Our starting design was a 92-residue minibinder that laid two helices against a bacterial transcriptional regulator of the ArsR family.

The target: MPITRRQFELGIDDAMARCMETIHQYLAERRDEAFTADEIFEGLRTELLEAVHSGLQSEFLRLEVPPSLVGHMARGTVNIALEKLCELGAVASRQIGGRKYYAYERELPPLR

The starting binder: MSEEELENLELIEEFLEAAQELKRFLQELVREGHEREVKKLLRYMAESLLHYFKSKLRGEDAEDYIPYIEEVLEELVKEIEKLIKEKKEKSQ

Every structure and outcome you'll meet here was computed, and none was measured.

The binder's first helix set Phe25 and Leu29 against a hydrophobic patch around the target's Phe60. Its second helix ran across target Leu69, His72 and Met73, with salt bridges to target Glu59 and Asp38 toward either end.

## Step 1: E32K, M45R

We began with Glu32, which grazed target Leu63, and Met45, which rested on target Leu69 and Met73. With both made basic, predicted affinity fell sharply, and we kept the starting design. No reliable pose emerged. Burying arginine's charge in a greasy patch was a likely problem.

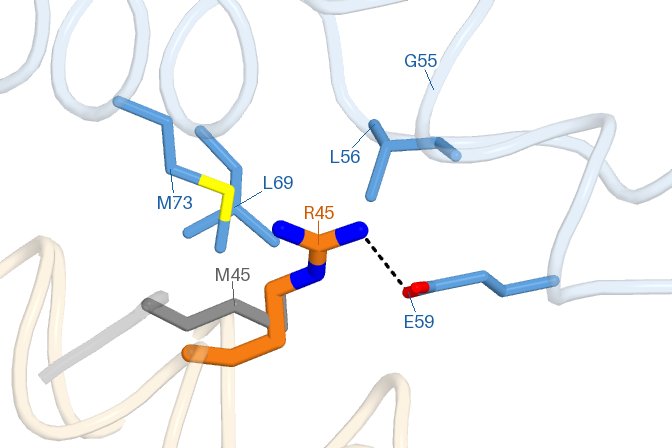
M45R near target Leu69 and Met73, with the old side chain gray, the new one orange and target residues blue. Only one of the repeated predictions is pictured each time, with dashes for its possible hydrogen bonds; a bond that most other predictions lack is treated as absent in the text.

## Step 2: F25D, S55E

Phe25 nestled among target Phe60, Val65, Pro66 and Leu69, while Ser55 hydrogen-bonded to target Asn79. Two acids in their place brought a large predicted loss. The binder's placement became uncertain, plausibly because a small, charged aspartate could not replace the ring.

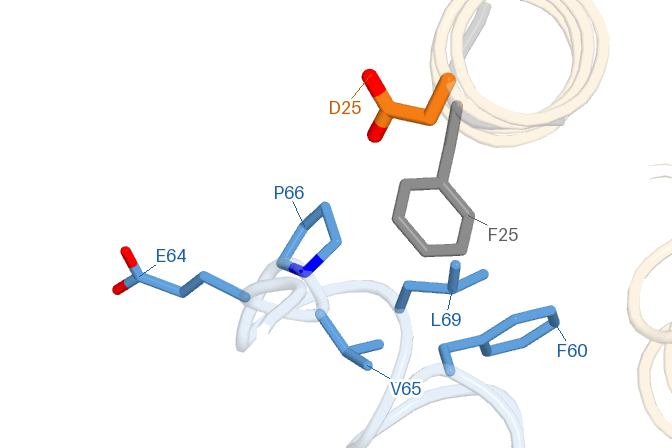
F25D, overlaid on the earlier pose, among target Phe60, Val65, Pro66 and Leu69.

## Step 3: S48D, L49M, F53L

Midway along the second helix, Ser48 lay against target Met73 and Gly76, and Leu49 and Phe53 against target His72. These mutations were expected to hurt badly. Without a trustworthy pose, we could only suspect that aspartate was poorly hydrated in such close quarters.

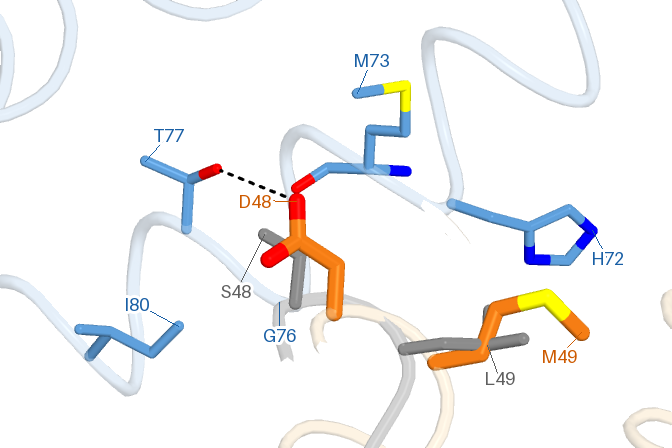
S48D and L49M beside target His72, Met73 and Gly76.

## Step 4: R58M

Arg58, in a binder loop, hydrogen-bonded to the backbone of target Gly98 but sat near the target's positive Arg99. Predicted affinity hardly moved, so arginine stayed. Methionine only brushed Gly98; perhaps losing the bond offset relieving the repulsion.

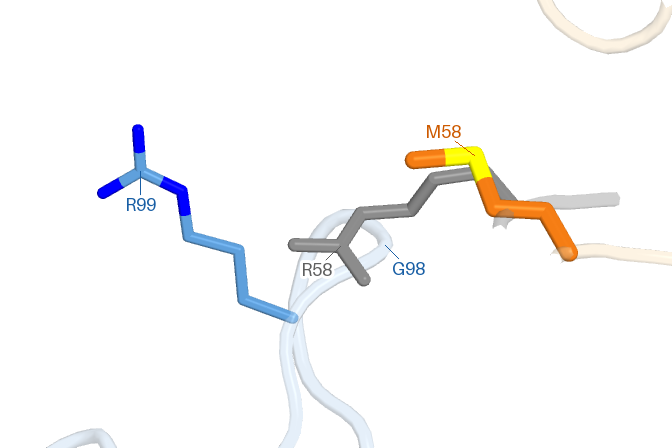
R58M beside target Gly98 and Arg99.

## Step 5: L49F, Y52G

Leu49 and Tyr52 both leaned on target His72, and the tyrosine also met target Arg75. Predicted affinity rose, and this became the working design.

Phe49 now spanned target Leu69, His72 and Met73, while Gly52 made little contact. Elsewhere, binder Val38 reached target Phe60, and binder Lys56 lost its salt bridge to target Asp38, ending up near the like-charged Arg75. The new ring's broader packing probably helped, though we never saw either mutation alone.

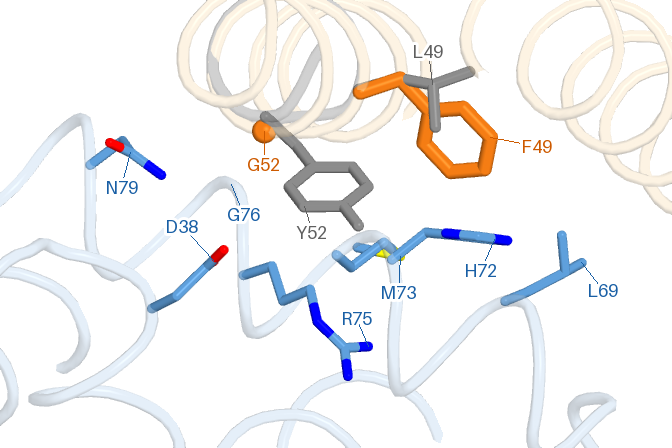
L49F and Y52G facing target Leu69, His72, Met73 and Arg75.

## Step 6: E14Q, L29I, L41Y

Glu14 had no regular partner, Leu29 touched target Phe60 and Leu63, and Leu41 touched target Glu59 and Phe60. The prediction was essentially unchanged, and none was kept. Ile29 held the same partners. Tyr41 hydrogen-bonded to Glu59 but left Phe60, possibly an even trade.

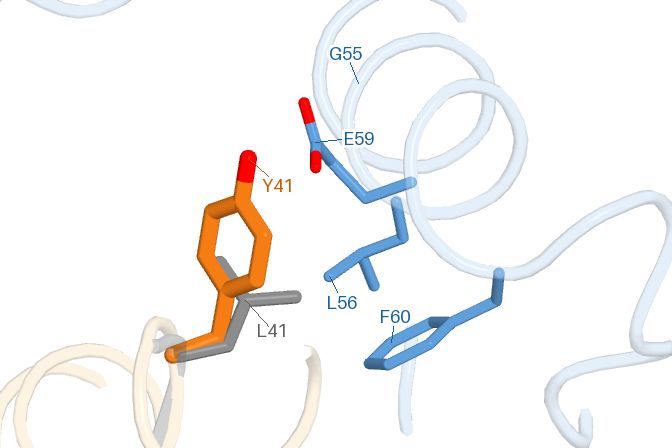
L41Y near target Glu59 and Phe60.

## Step 7: S48K

In the working design, Ser48 rested on target Met73. Lysine left predicted affinity about level, so we retained serine. The longer chain also reached target Thr77 and Ile80, but losses elsewhere, including binder Tyr44's hydrogen bond to Thr77, may have cancelled that.

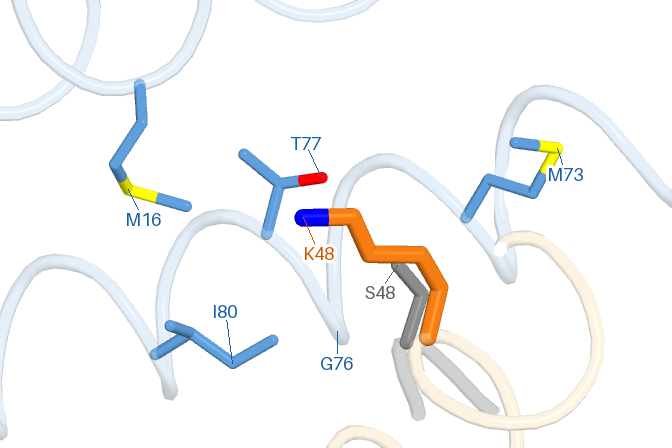
S48K beside target Met73, Thr77 and Ile80.

## Step 8: L29F, E47D, S48N

Leu29 met target Phe60 and Leu63, Glu47 target Ile80, and Ser48 target Met73. The result was a predicted loss. Asn48 formed hydrogen bonds to target Thr77 while binder Tyr44 lost its own. Phe29 left Phe60 and the shorter Asp47 left Ile80, so the new bonds apparently didn't cover the cost.

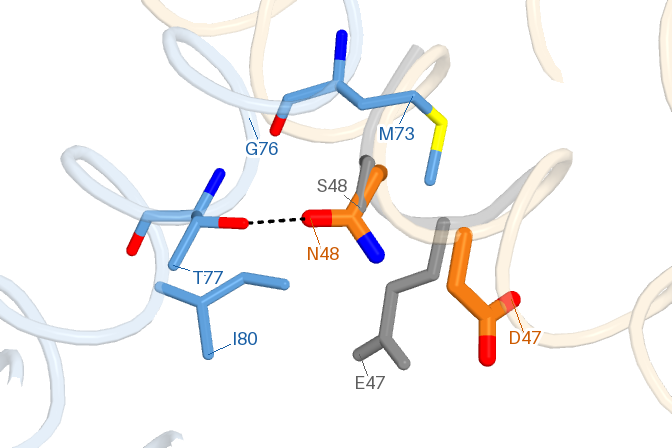
S48N and E47D near target Met73, Thr77 and Ile80.

## Step 9: F15L

Now consider Phe15, on the first helix, with no lasting target contact. Leucine gave a predicted gain and was carried forward. It made no lasting contact either, although binder His34 now met target Phe60. The contacts didn't really explain this one.

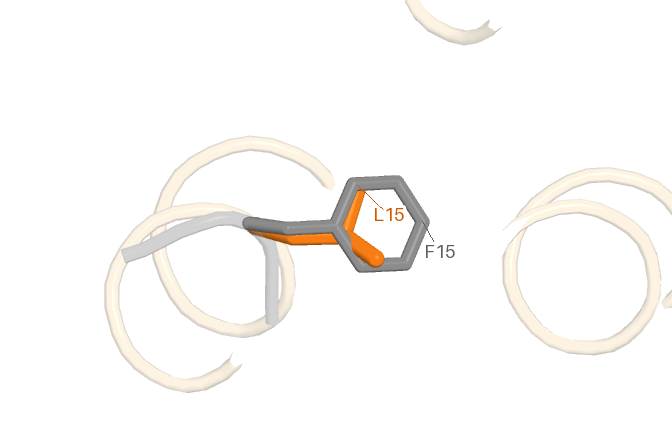
F15L, with no target residue close enough to draw.

## Step 10: E28A, L29I, F53L

By now Glu28 formed a salt bridge with target Arg62, Leu29 touched target Phe60 and Arg62, and Phe53 lay on target His72. Predicted affinity dropped steeply. Ile29 met target Phe60 and Leu63, but Ala28 and Leu53 held nothing. Since isoleucine had been tolerated in step 6, the missing bridge and ring were likelier causes.

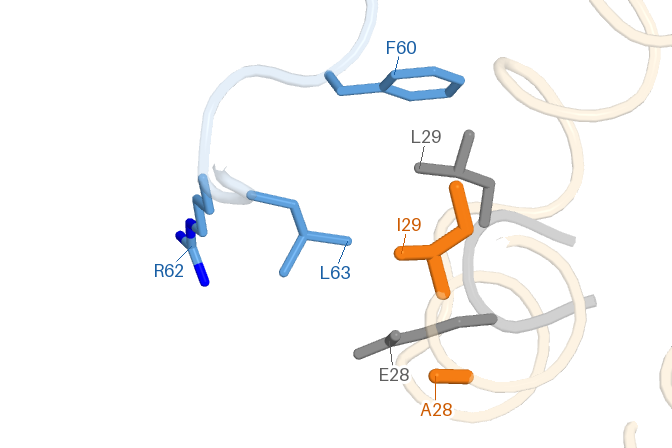
L29I and E28A near target Phe60, Arg62 and Leu63.

## Step 11: E37F

Glu37, early in the second helix, lay against target Glu59 and Phe60. Phenylalanine there was expected to hurt. It kept both partners, but binder Val38 lost Phe60, suggesting that the ring disturbed neighboring packing.

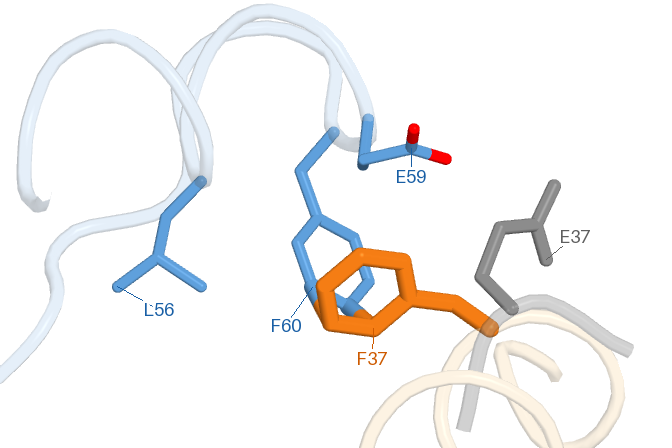
E37F beside target Leu56, Glu59 and Phe60.

## Step 12: M45I, F49E, F53W

Between them, Met45, Phe49 and Phe53 covered target Leu69, His72 and Met73. Replacing all three produced a large predicted loss. The binder shifted to another pose, with Ile45 on Leu69, Glu49 hydrogen-bonded to His72 and Trp53 disengaged. Putting charge into this hydrophobic center probably contributed.

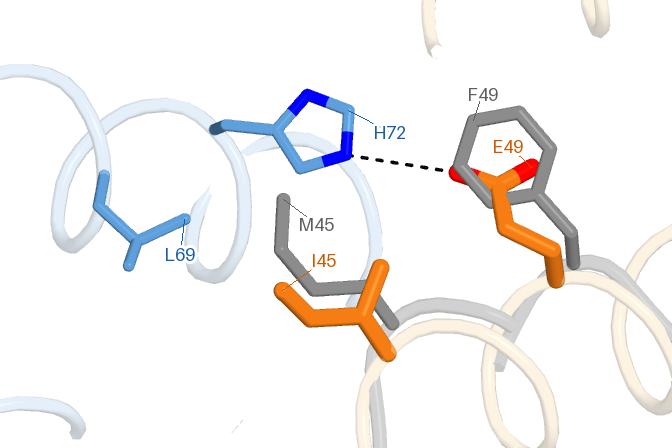
F49E and M45I near target Leu69 and His72, with the old binder overlaid on the new pose.

## Step 13: L29V, H34L, H51K

At one end, Leu29 touched target Phe60 and Arg62, and His34 shared that Phe60. At the other, His51 rested on target Ile80 and hydrogen-bonded to target Glu83. Predicted affinity rose, and all three mutations joined the working design.

Lys51 kept Ile80 and made a salt bridge with Glu83. Val29 and Leu34 lay on Phe60, while Val29 and binder Glu32 reached target Leu63. Either the charge pairing or the greasier cover on Phe60 could have helped.

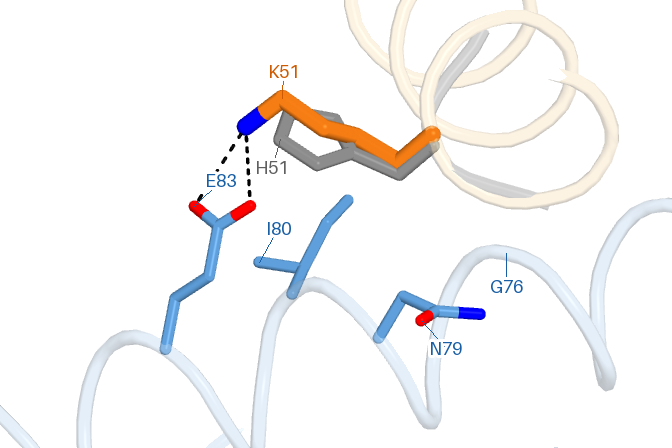
H51K beside target Ile80 and Glu83.

## Step 14: A18S, V38F, F49L

Ala18 touched target His72, Val38 skimmed target Phe60, and Phe49 spanned target Leu69, His72 and Met73. Here the predicted loss was large. Ser18 hydrogen-bonded to His72, Phe38 found no partner, and Leu49 retained only His72. That fitted a need for the ring at 49, without proving it.

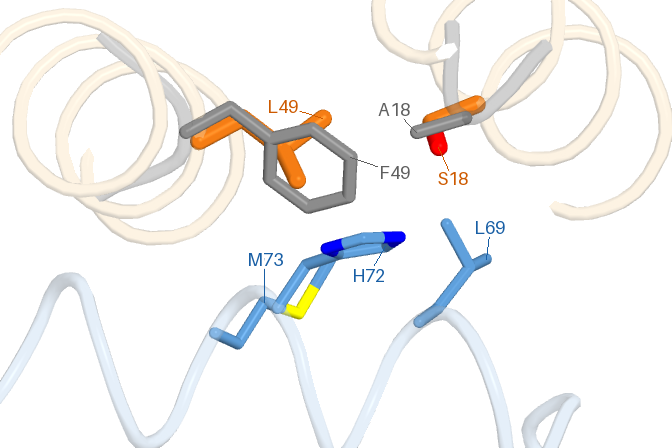
F49L and A18S near target Leu69, His72 and Met73.

## Step 15: F25L, Y44M, S55Q

Phe25 sat in the patch around target Phe60, Tyr44 engaged target Met73 and Thr77, and Ser55 bonded to target Asn79. Predicted affinity fell a long way. Leu25 no longer reached Phe60, Met44 moved onto it, and Gln55 merely touched Asn79. Losing both rings and the hydrogen bonds probably added up.

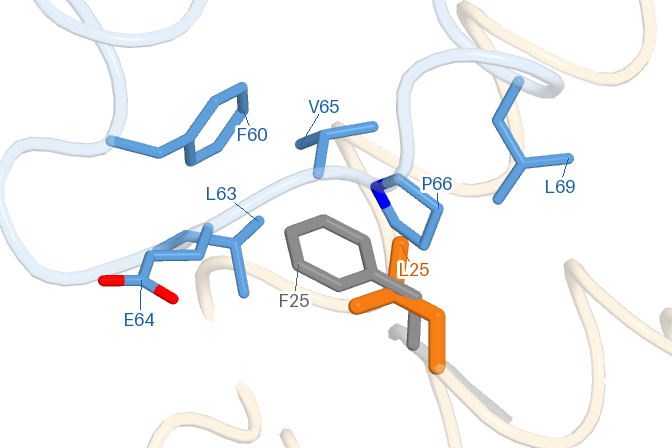
F25L among target Phe60, Val65, Pro66 and Leu69.

## Step 16: L41F, S48K

Leu41 lay against target Glu59 and Phe60, and Ser48 against target Met73 and Gly76. Enlarging both was expected to hurt severely. Crowding was possible, but there was no dependable pose to inspect.

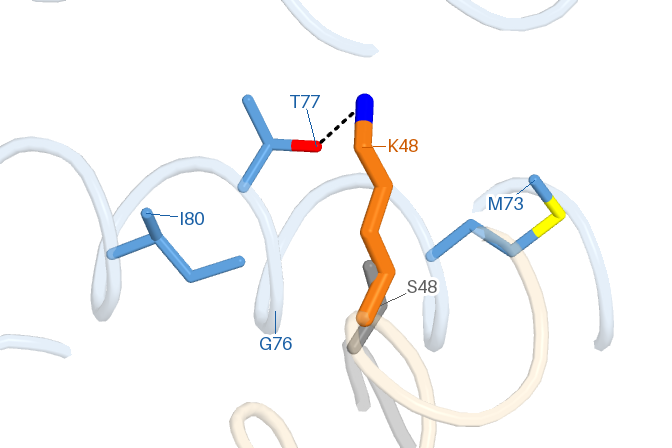
S48K near target Met73, Gly76 and Thr77.

## Step 17: M45A, S48K

Met45 and Ser48 shared target Met73, with the serine also against target Gly76. Predicted affinity plunged. Ala45 still touched Met73, and Lys48 hydrogen-bonded to target Thr77 in place of binder Tyr44. Thinner packing or the lysine could have been responsible.

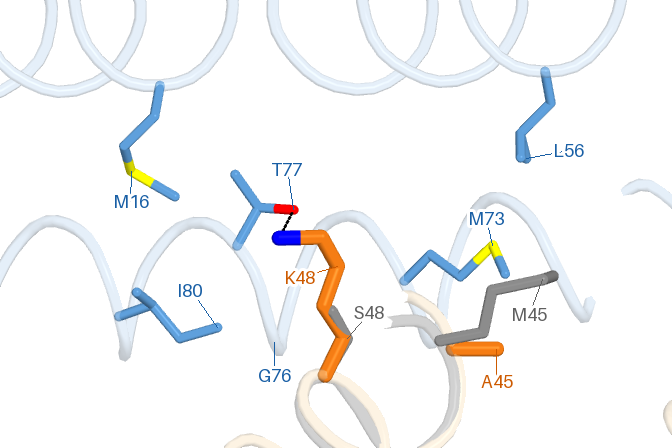
S48K and M45A beside target Met73, Gly76 and Thr77.

## Step 18: V38A, S48K

Val38 only grazed target Phe60, while Ser48 sat on target Met73 and Gly76. A heavy predicted loss followed. Ala38 had no partner, Lys48 kept only Met73, and contacts with target Glu59, Phe60 and Leu63 thinned. Suspicion fell on the recurring lysine.

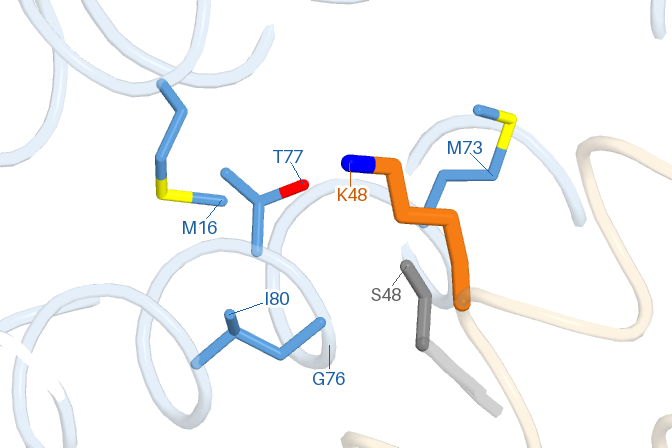
S48K facing target Met73, Gly76 and Ile80.

## Step 19: S48K

Here Ser48, still against target Met73 and Gly76, changed alone. Predicted affinity fell sharply, and serine stayed. No convincing pose remained.

Remember that this mutation was neutral in step 7. Since then the binder had acquired, among other changes, Lys51 one helical turn away. The lysines may have repelled each other or competed for room near target Ile80.

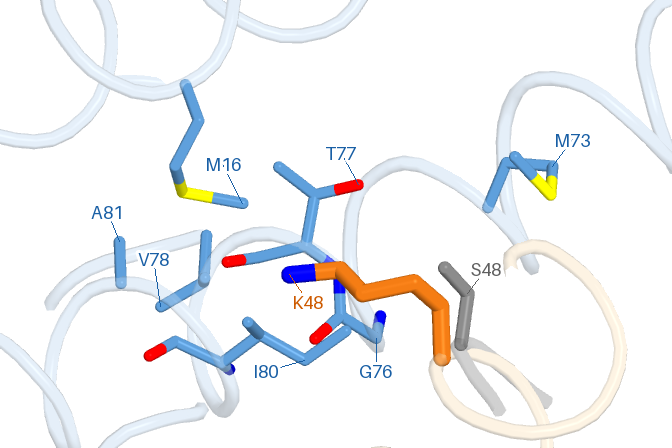
S48K, overlaid on the earlier pose, near target Met73, Gly76, Thr77 and Ile80.

## What this target wants

The best design came from step 13 and carried F15L, L29V, H34L, L49F, H51K and Y52G. Its interface was confidently modelled, and its predicted affinity stood far above the start.

Its sequence: MSEEELENLELIEELLEAAQELKRFLQEVVREGLEREVKKLLRYMAESFLKGFKSKLRGEDAEDYIPYIEEVLEELVKEIEKLIKEKKEKSQ

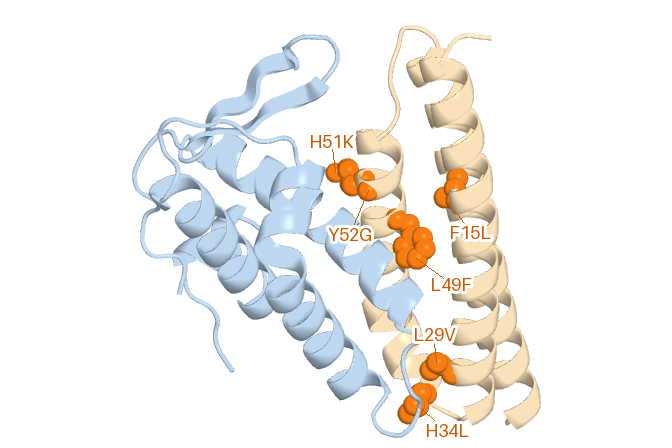
The final complex, with the target pale blue, the binder pale orange and mutated side chains as orange spheres.

So what should you take away? The predictions favored a hydrophobic center, with binder Phe25 on target Phe60, Val65, Pro66 and Leu69, and binder Met45, Phe49 and Phe53 across the target's Leu69, His72 and Met73 surface. They favored modest aliphatic side chains at binder positions 29 and 34, small residues at 48 and 52, and, for unclear reasons, leucine at 15. Around that center, binder Lys40 and Lys51 paired with target Glu59 and Glu83, while the hydroxyls of binder Tyr44 and Ser55 bonded to target Thr77 and Asn79.

Many mutations came in groups, so individual preferences remained tentative. Still, the predictions argued against charge at binder positions 25, 45 and 49, against trading the interface phenylalanines for leucine, against a ring at 37, and against lysine at 48 in the design that already carried Lys51.